User: A lone cysteine, flanked by leucines, sits in a strand of my target, the Protein NO VEIN C-terminal domain-containing protein from Pinguiochrysidaceae. How does this minibinder engage that site?

Target: MGLGSGLDPRDKWKLGRWGEALVYEVLLARAAPGAKVRWMNAIEETRAPYDLLVETPEGNGRWRTTFIEVKTTAHPDKNVFEVSPAEYEFFQTGFQGGGSGNFHLYRVYANLAGAAGGVPRPRIVVVTDVARALELKAVKLCLAVMR

Starting binder: MSNDLDYDLEGLNVSIELSKDAPPIPPKLKEKIEKKIKDFKSKMNSYNARELAKETRKLGIDLKEAFKKNGLDAKIDIVLDLSALKNLQ

This is the structural model for those sequences.
């Protein structure tokens, strides 16, 4: 949990890696028995359309794979963020034919304002079925045009 | 007077956000934009999820080209907006 110490919120690359590392630790701590958690960018940056995955045994010899995308911000109220074309497609359909619930979004609000003299107090919002959240209008998909 | 335009297509929100210093969108361009959005909306119910993804990207490209033909450069982003989630407070 010392990963956020001295983090410059303007360094988007390090902020993103910090958020991924945080989510990785959360997943390890809360994983079901027998689950496997893999962080795709732990050693080097990959171009995978997700940051982590969790493989969970189902008890019938089958495994369920959950793909996780992490979106980190230093701002406490920035609820809007870009998605890549691949992520956009996967939010609608799920990854590798696994259905819409197998691609989860972790929005990390780093809450670095307290870091100067203390431990960062991050807040994480999890959306486990983005397609369903879009149907319910709890999450909006936007095409933003800026001039 | 605001130049921002916001269209709710019930599955996609199209938001056109202009800088404070930008000139108003010409009426003919606005009509062209609205026609493209209306045409897209009329077809949305026929799209499966993969087609919707592809057609949304194509809409963004079409809108960018419409702006460019009117001498206006536009940045097109696909974004998610979590503002309506109750537990973001």
């Amino acid at each position: 949990m010392g990963l956020g110490s001295g983090l410059d919120p303007r360094d988007k690359w390090k902020l993103g890696r910090w958020g991924e590392a945080l989510v990785y630790e959360v997943l390890l701590a809360r994983a079901a028995p027998g689950a496997k958690v893999r962080w795709m960018n732990a050693i080097e940056e990959t171009r995978a359309p997700y940051d982590l995955l969790v493989e969970t045994p189902e008890g019938n010899g089958r495994w369920r794979t959950t793909f996780i995308e992490v979106k980190t911000t230093a701002h406490p109220d920035k609820n809007v963020f870009e998605v890549s074309p691949a992520e956009y497609e996967f939010f609608q359909t799920g990854f590798q034919g696994g259905g819409s619930g197998n691609f989860h979004l972790y929005r990390v609000y780093a809450n670095l304002a307290g870091a100067a003299g203390g431990v960062p107090r991050p807040r994480i919002v999890v959306v486990t079925d983005v397609a369903r959240a879009l149907e319910l209008k709890a999450v909006k998909l936007c095409l933003a045009v800026m001039r | 007077m605001s130049n921002d335009l916001d269209y709710d297509l019930e599955g996609l929100n199209v938001s056109i956000e202009l800088s404070k210093d930008a000139p108003p969108i010409p009426p003919k361009l606005k009509e062209k934009i609205e026609k493209k959005i209306k045409d897209f909306k009329s077809k949305m119910n026929s799209y499966n999820a993969r087609e919707l993804a592809k057609e949304t990207r194509k809409l963004g490209i079409d809108l960018k080209e419409a702006f460019k033909k009117n001498g206006l450069d536009a940045k097109i982003d696909i974004v998610l907006d979590l503002s309506a989630l109750k537990n973001l407070q």

Reply: Every structure and binding effect here is computed, not measured experimentally. The binder's second and third strands pair with either side of the target strand carrying C142, while its second helix covers target Y88, L143 and V145.

User: Round 1 mutates the binder with S19->A/G60->N/K75->L. What happens?

Reply: Predicted binding is much weaker. Binder K75 originally forms a salt bridge with target E82, which leucine cannot do, while S19 and G60 only graze the target. The variant has no reliable pose, and no single mutation can be blamed. The start remains the incumbent, the best design so far.

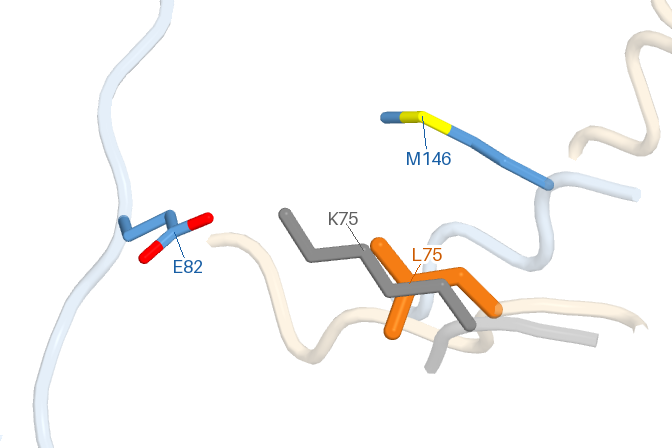
K75->L on the earlier pose near target E82 and M146, with the old side chain gray, the new orange and target residues blue. Throughout, dashed lines are the polar contacts of just the one model drawn; the text goes by what most predictions agree on, which may be fewer bonds.

User: What about D77->K/V79->F/L85->F?

Reply: Predicted binding is stronger, making this the incumbent. Binder K77 removes a negative charge beside target E82 and reaches M146. Binder F79 still covers target V80, F81 and E82, trading side-chain contact with C142 for A144. Binder F85 keeps target A138 and V139 and adds V125, V126 and V127. Less repulsion and more hydrophobic burial could both contribute.

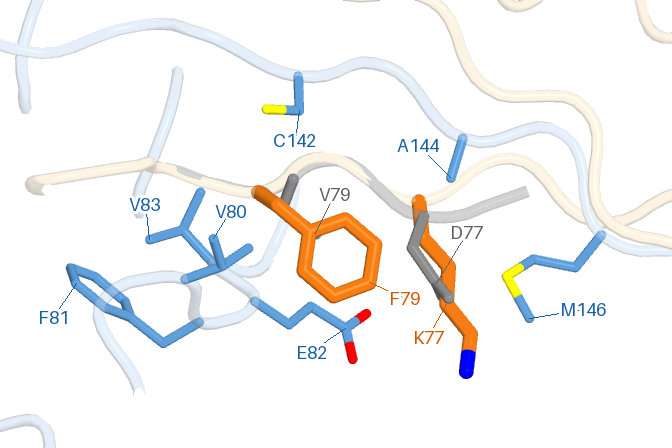
V79->F and D77->K with target V80 to V83, C142, A144 and M146.

User: And E10->D?

Reply: Predicted binding is essentially unchanged, so glutamate stays. The shorter acid rests against target K137, replacing a backbone hydrogen bond to it.

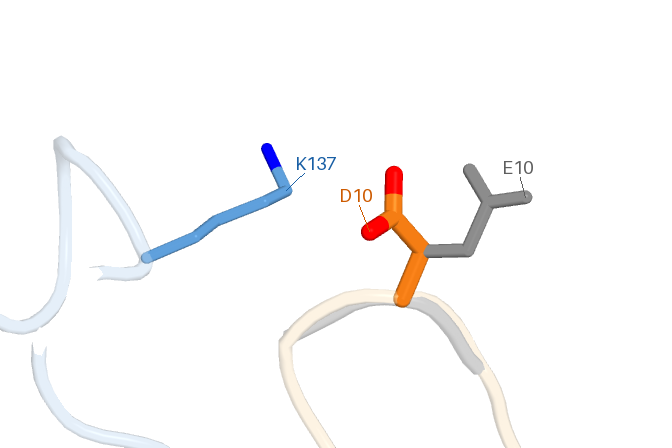
E10->D beside target K137.

User: What does L88->K do?

Reply: It leaves predicted binding about level and is not kept. Leucine touches target A138 whereas lysine finds no lasting partner, suggesting that this loop contact is dispensable.

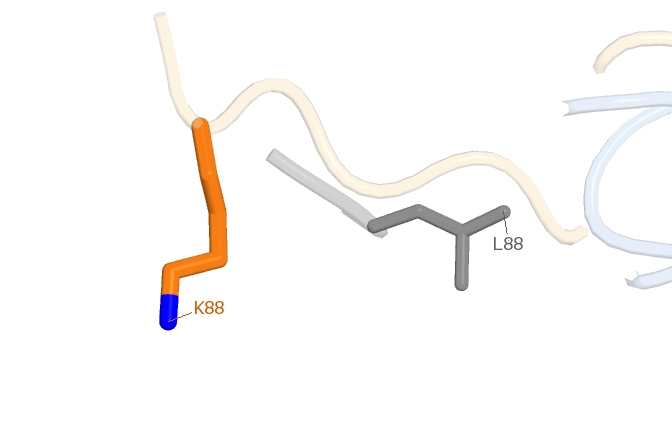
L88->K, with the old binder overlaid on the new pose.

User: Round 5 is N48->K/I78->Y/S83->L.

Reply: Much weaker binding is predicted, with no dependable pose. In the incumbent, N48 and S83 only skim the target, but I78 nestles against target V83 and Y88. Tyrosine might crowd that space, though its effect is not isolated.

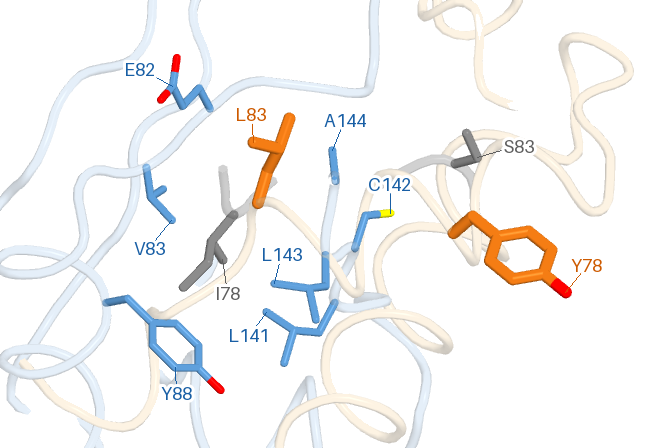
I78->Y and S83->L on the earlier pose, with target residues including V83, Y88 and L141.

User: How does P24->W fare?

Reply: Predicted binding is weaker. Proline brushes target R147, while tryptophan makes no persistent contact. Binder E17 and L18 also lose their hold on that arginine, so the rigid proline may help position the preceding strand.

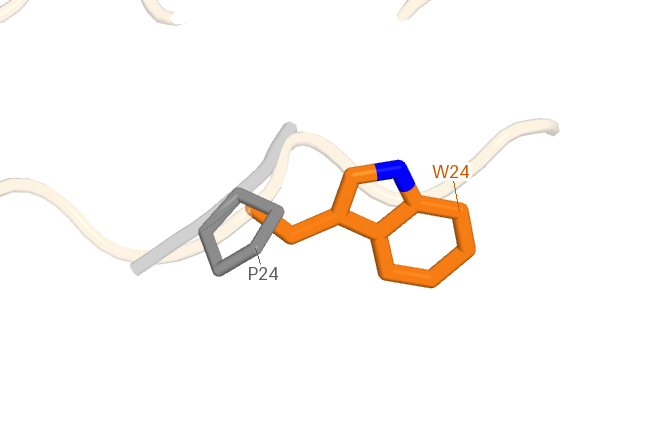
P24->W, with the old binder overlaid on the new pose.

User: And K77->F?

Reply: This gives stronger predicted binding and becomes the incumbent. Lysine lies against target E82 and M146; phenylalanine lies against E82 and A144, and its backbone hydrogen bond moves from A144 to C142. The pose shifts, bringing binder L12 onto target L134 and V139. An uncharged side chain may better suit this largely hydrophobic strand.

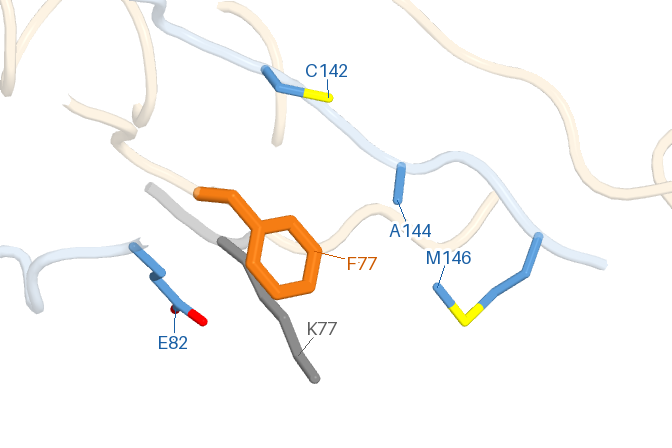
K77->F with target E82, C142, A144 and M146.

User: What follows from V14->A?

Reply: Predicted binding becomes far weaker. Valine sits against target L141, whereas alanine scarcely reaches L143 and V145 in a shifted pose. Binder N13 loses its backbone bond to target V139, suggesting that valine's bulk helps align the second strand.

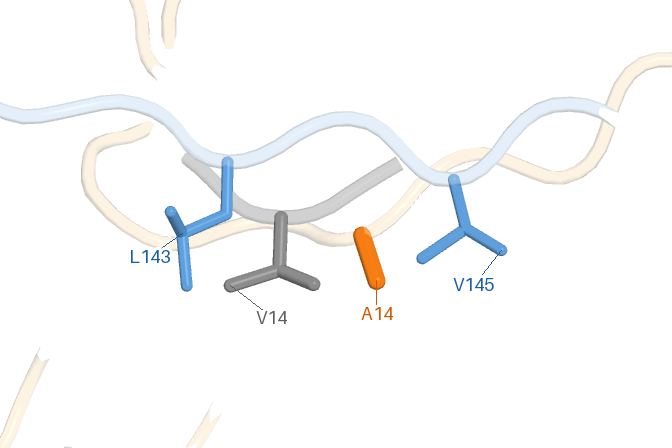
V14->A overlaid on the new pose near target L143 and V145.

User: What about F79->T?

Reply: The prediction is much weaker binding. The ring covers target V80, F81, E82 and C142; threonine ends up elsewhere, touching target K36 and hydrogen bonding to R38. A small polar side chain apparently cannot anchor the third strand here.

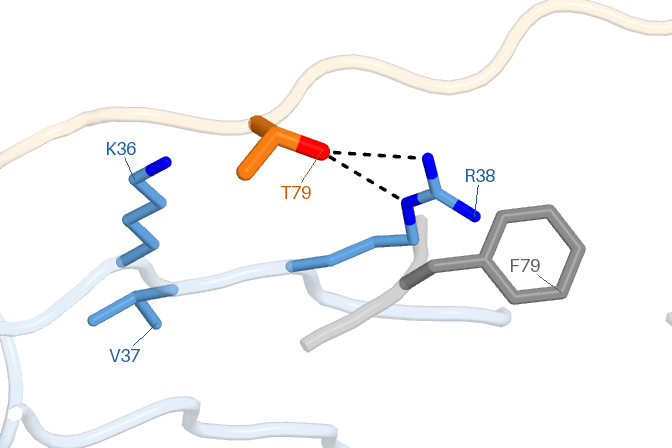
F79->T overlaid on the new pose near target K36, V37 and R38.

User: Round 10 brings Q89->V.

Reply: Binding is predicted to be far weaker. The binder's terminal glutamine pairs through its backbone with target V126, while valine contacts target V26 and I124 in a changed pose. Valine could make the same backbone bond, so the contacts do not fully explain the loss.

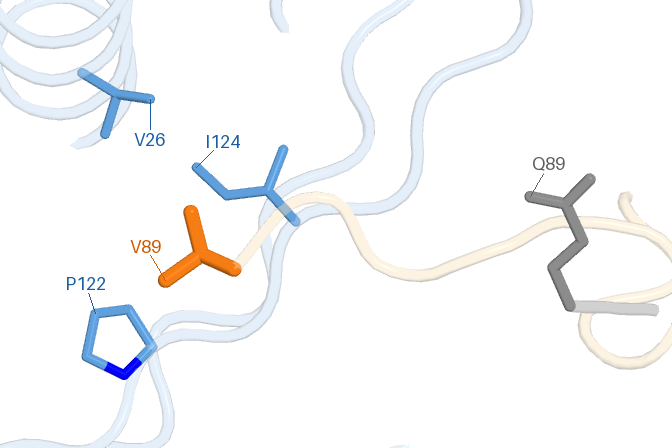
Q89->V overlaid on the new pose near target V26, P122 and I124.

User: And I78->M?

Reply: Predicted binding is much weaker. Isoleucine contacts target V83 and Y88. Methionine keeps V83 but leaves Y88 for F81, V139 and L141, and its backbone bond slips from V83 to F81. Isoleucine's branched shape seems to matter beyond its hydrophobicity.

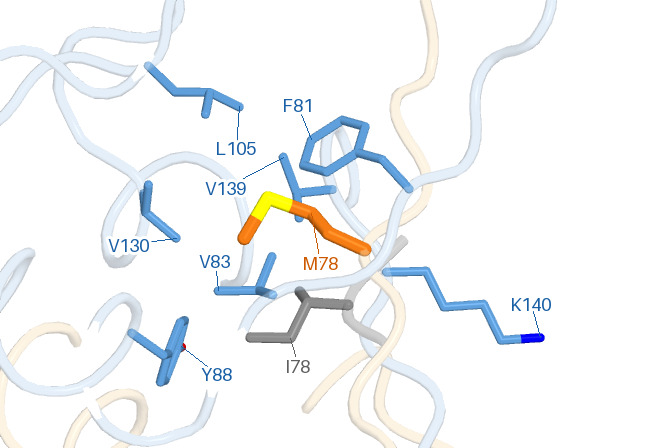
I78->M overlaid on the new pose, with target residues including F81, V83, Y88 and V139.

User: What does N45->Q do?

Reply: Stronger predicted binding makes it the incumbent. Neither amide, in the binder's first helix, steadily touches the target, so direct contacts offer no explanation. The pose shifts, however: binder L12 returns to target L141 and C142, and binder G11 gains a backbone bond with target L141.

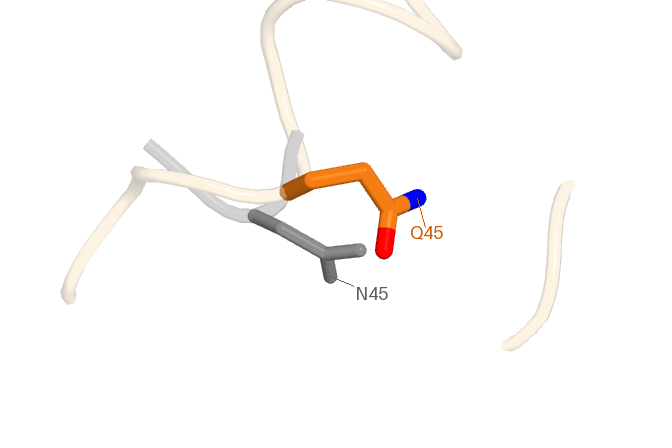
N45->Q, with the old binder overlaid on the new pose.

User: How about R50->Y?

Reply: Far weaker binding is predicted. Both side chains touch target F95, but with tyrosine the pose moves, and binder G11 and L12 lose their contacts with target L141. A bulky ring on the helix may disturb the strand pairing indirectly.

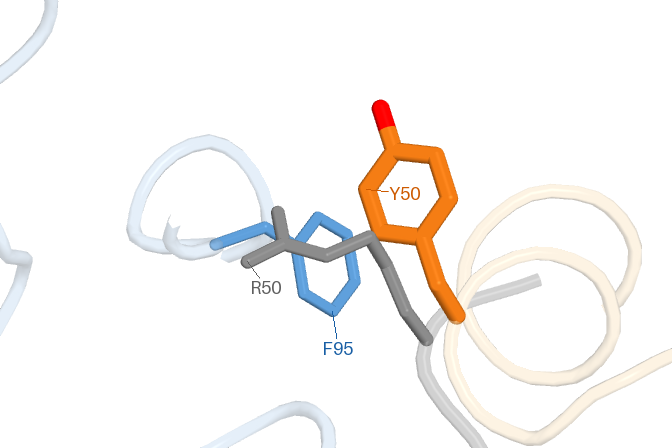
R50->Y overlaid on the new pose beside target F95.

User: And F77->I?

Reply: Predicted binding hardly changes, so phenylalanine stays. Isoleucine preserves the backbone bond to target A144 and the contact with M146, and also touches E82. The position appears to suit hydrophobic bulk without needing a ring.

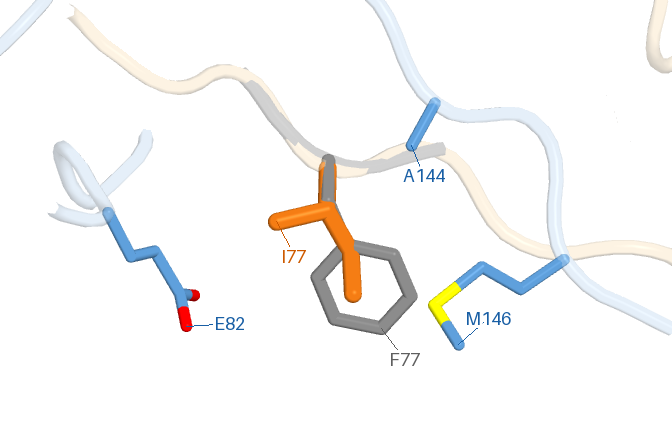
F77->I with target E82, A144 and M146.

User: Round 15 combines L12->R/L72->N/L80->Q.

Reply: Predicted binding is much weaker, and no trustworthy pose emerges. In the incumbent, L12 covers target L141 and C142, L72 meets target R147, and L80 fits among target F81, V83, V139 and L141. Polar replacements probably sacrifice this packing, though their individual costs are unknown.

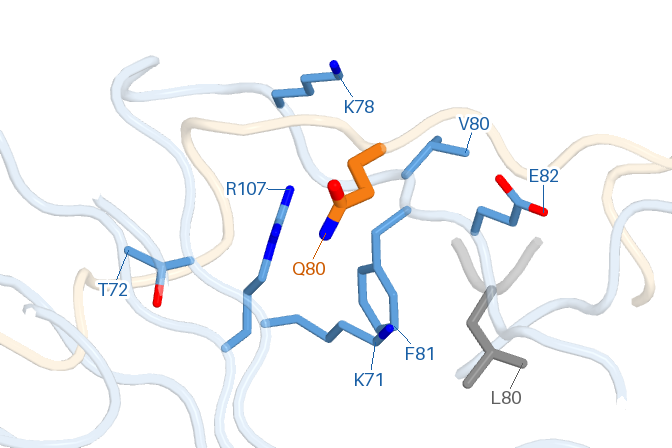
L80->Q on the earlier pose, with target residues including V80, F81, E82 and R107.

User: What does V14->A do on the present incumbent?

Reply: Again, predicted binding is far weaker. Valine now rests on target L143, while alanine slides to L141. Binder N13 and S15 lose backbone bonds to target L143 and V145, respectively, supporting the idea that valine holds the strand in register.

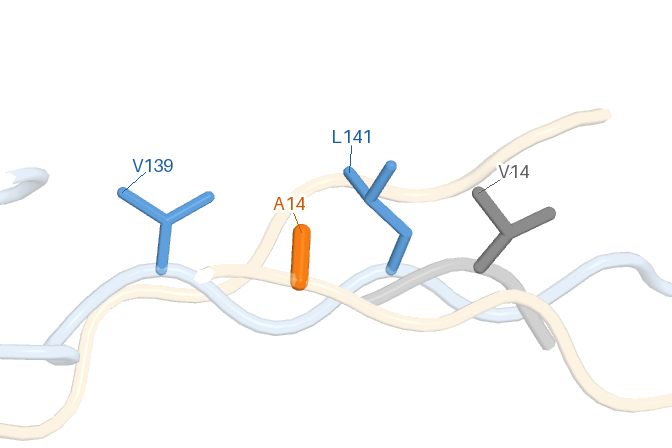
V14->A overlaid on the new pose near target V139 and L141.

User: And A84->M?

Reply: There is no appreciable change in predicted binding, and alanine stays. Both residues touch target A138, with the longer side chain finding nothing extra.

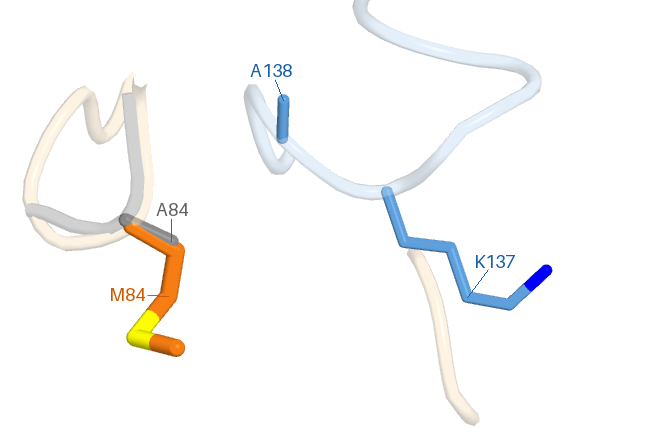
A84->M beside target K137 and A138.

User: What about G11->D/G60->I/F79->W?

Reply: Together they give weaker predicted binding. Binder D11 gains a salt bridge with target K137 but lacks glycine's backbone bond to L141. Binder position 60 still only grazes target L143. Tryptophan keeps target V80 through E82 but exchanges packing on A144 and M146 for C142. Lost pairing or ring size could be responsible.

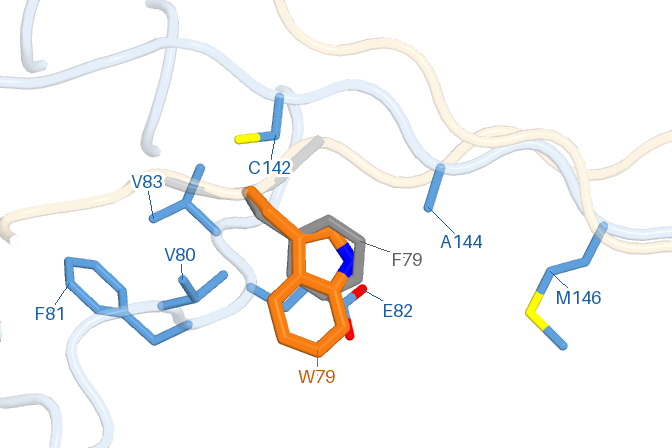
F79->W with target V80 to V83, C142, A144 and M146.

User: How does F67->W fare?

Reply: Predicted binding comes out much weaker. Phenylalanine spans target V145 and R147, while tryptophan retains only V145. Binder V14 also loses target L143, and binder S19 its backbone bond to target R147. The larger ring may fit poorly between helix and sheet.

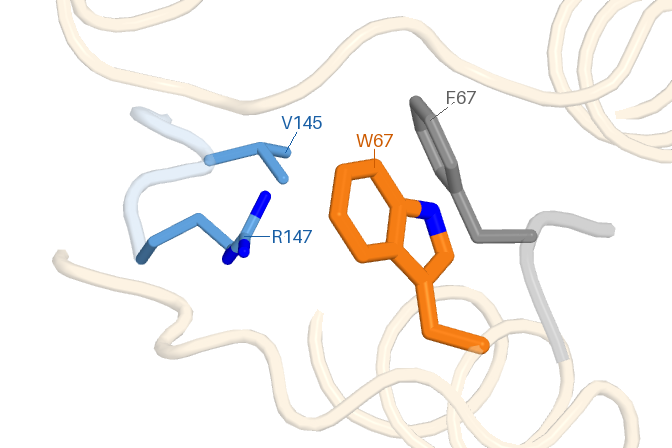
F67->W with target V145 and R147.

User: Which design is best overall?

Reply: The round 12 incumbent, carrying N45->Q/D77->F/V79->F/L85->F relative to the start. Its predicted binding is far stronger, and its interface is modelled with confidence.

Final binder: MSNDLDYDLEGLNVSIELSKDAPPIPPKLKEKIEKKIKDFKSKMQSYNARELAKETRKLGIDLKEAFKKNGLDAKIFIFLDLSAFKNLQ

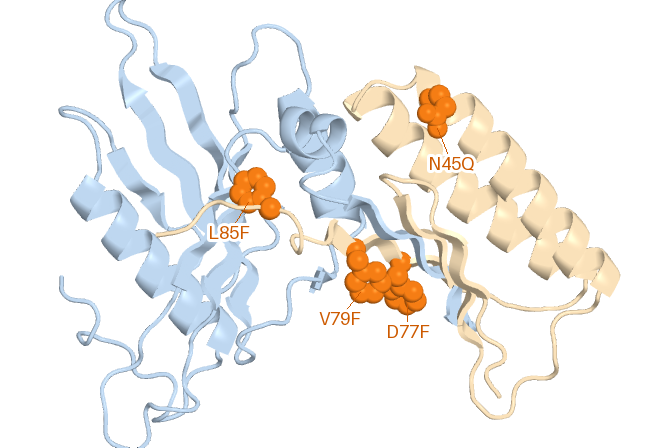
The final complex, with the target pale blue, the binder pale orange and side chains differing from the start as orange spheres.

User: What does this target want from a binder?

Reply: The predictions favor strands paired along both sides of target L141 to R147, supported by closely fitting hydrophobic side chains. On the binder, that means branched V14 against target L143, I78 against target Y88, F79 across target V80 to E82, and F67 over target V145 and R147. Binder position 77 accepts phenylalanine or isoleucine. Binder L12, L80 and F85 extend the hydrophobic cover, although their support comes from combined mutations.

The predictions disfavor shrinking binder V14 or F79, enlarging F67, or replacing I78 with methionine. They also favor keeping binder P24, Q45, R50 and Q89, whose effects seem partly indirect. Above all, they argue against treating hydrophobic residues as interchangeable, because size and shape appear to set how the strands line up.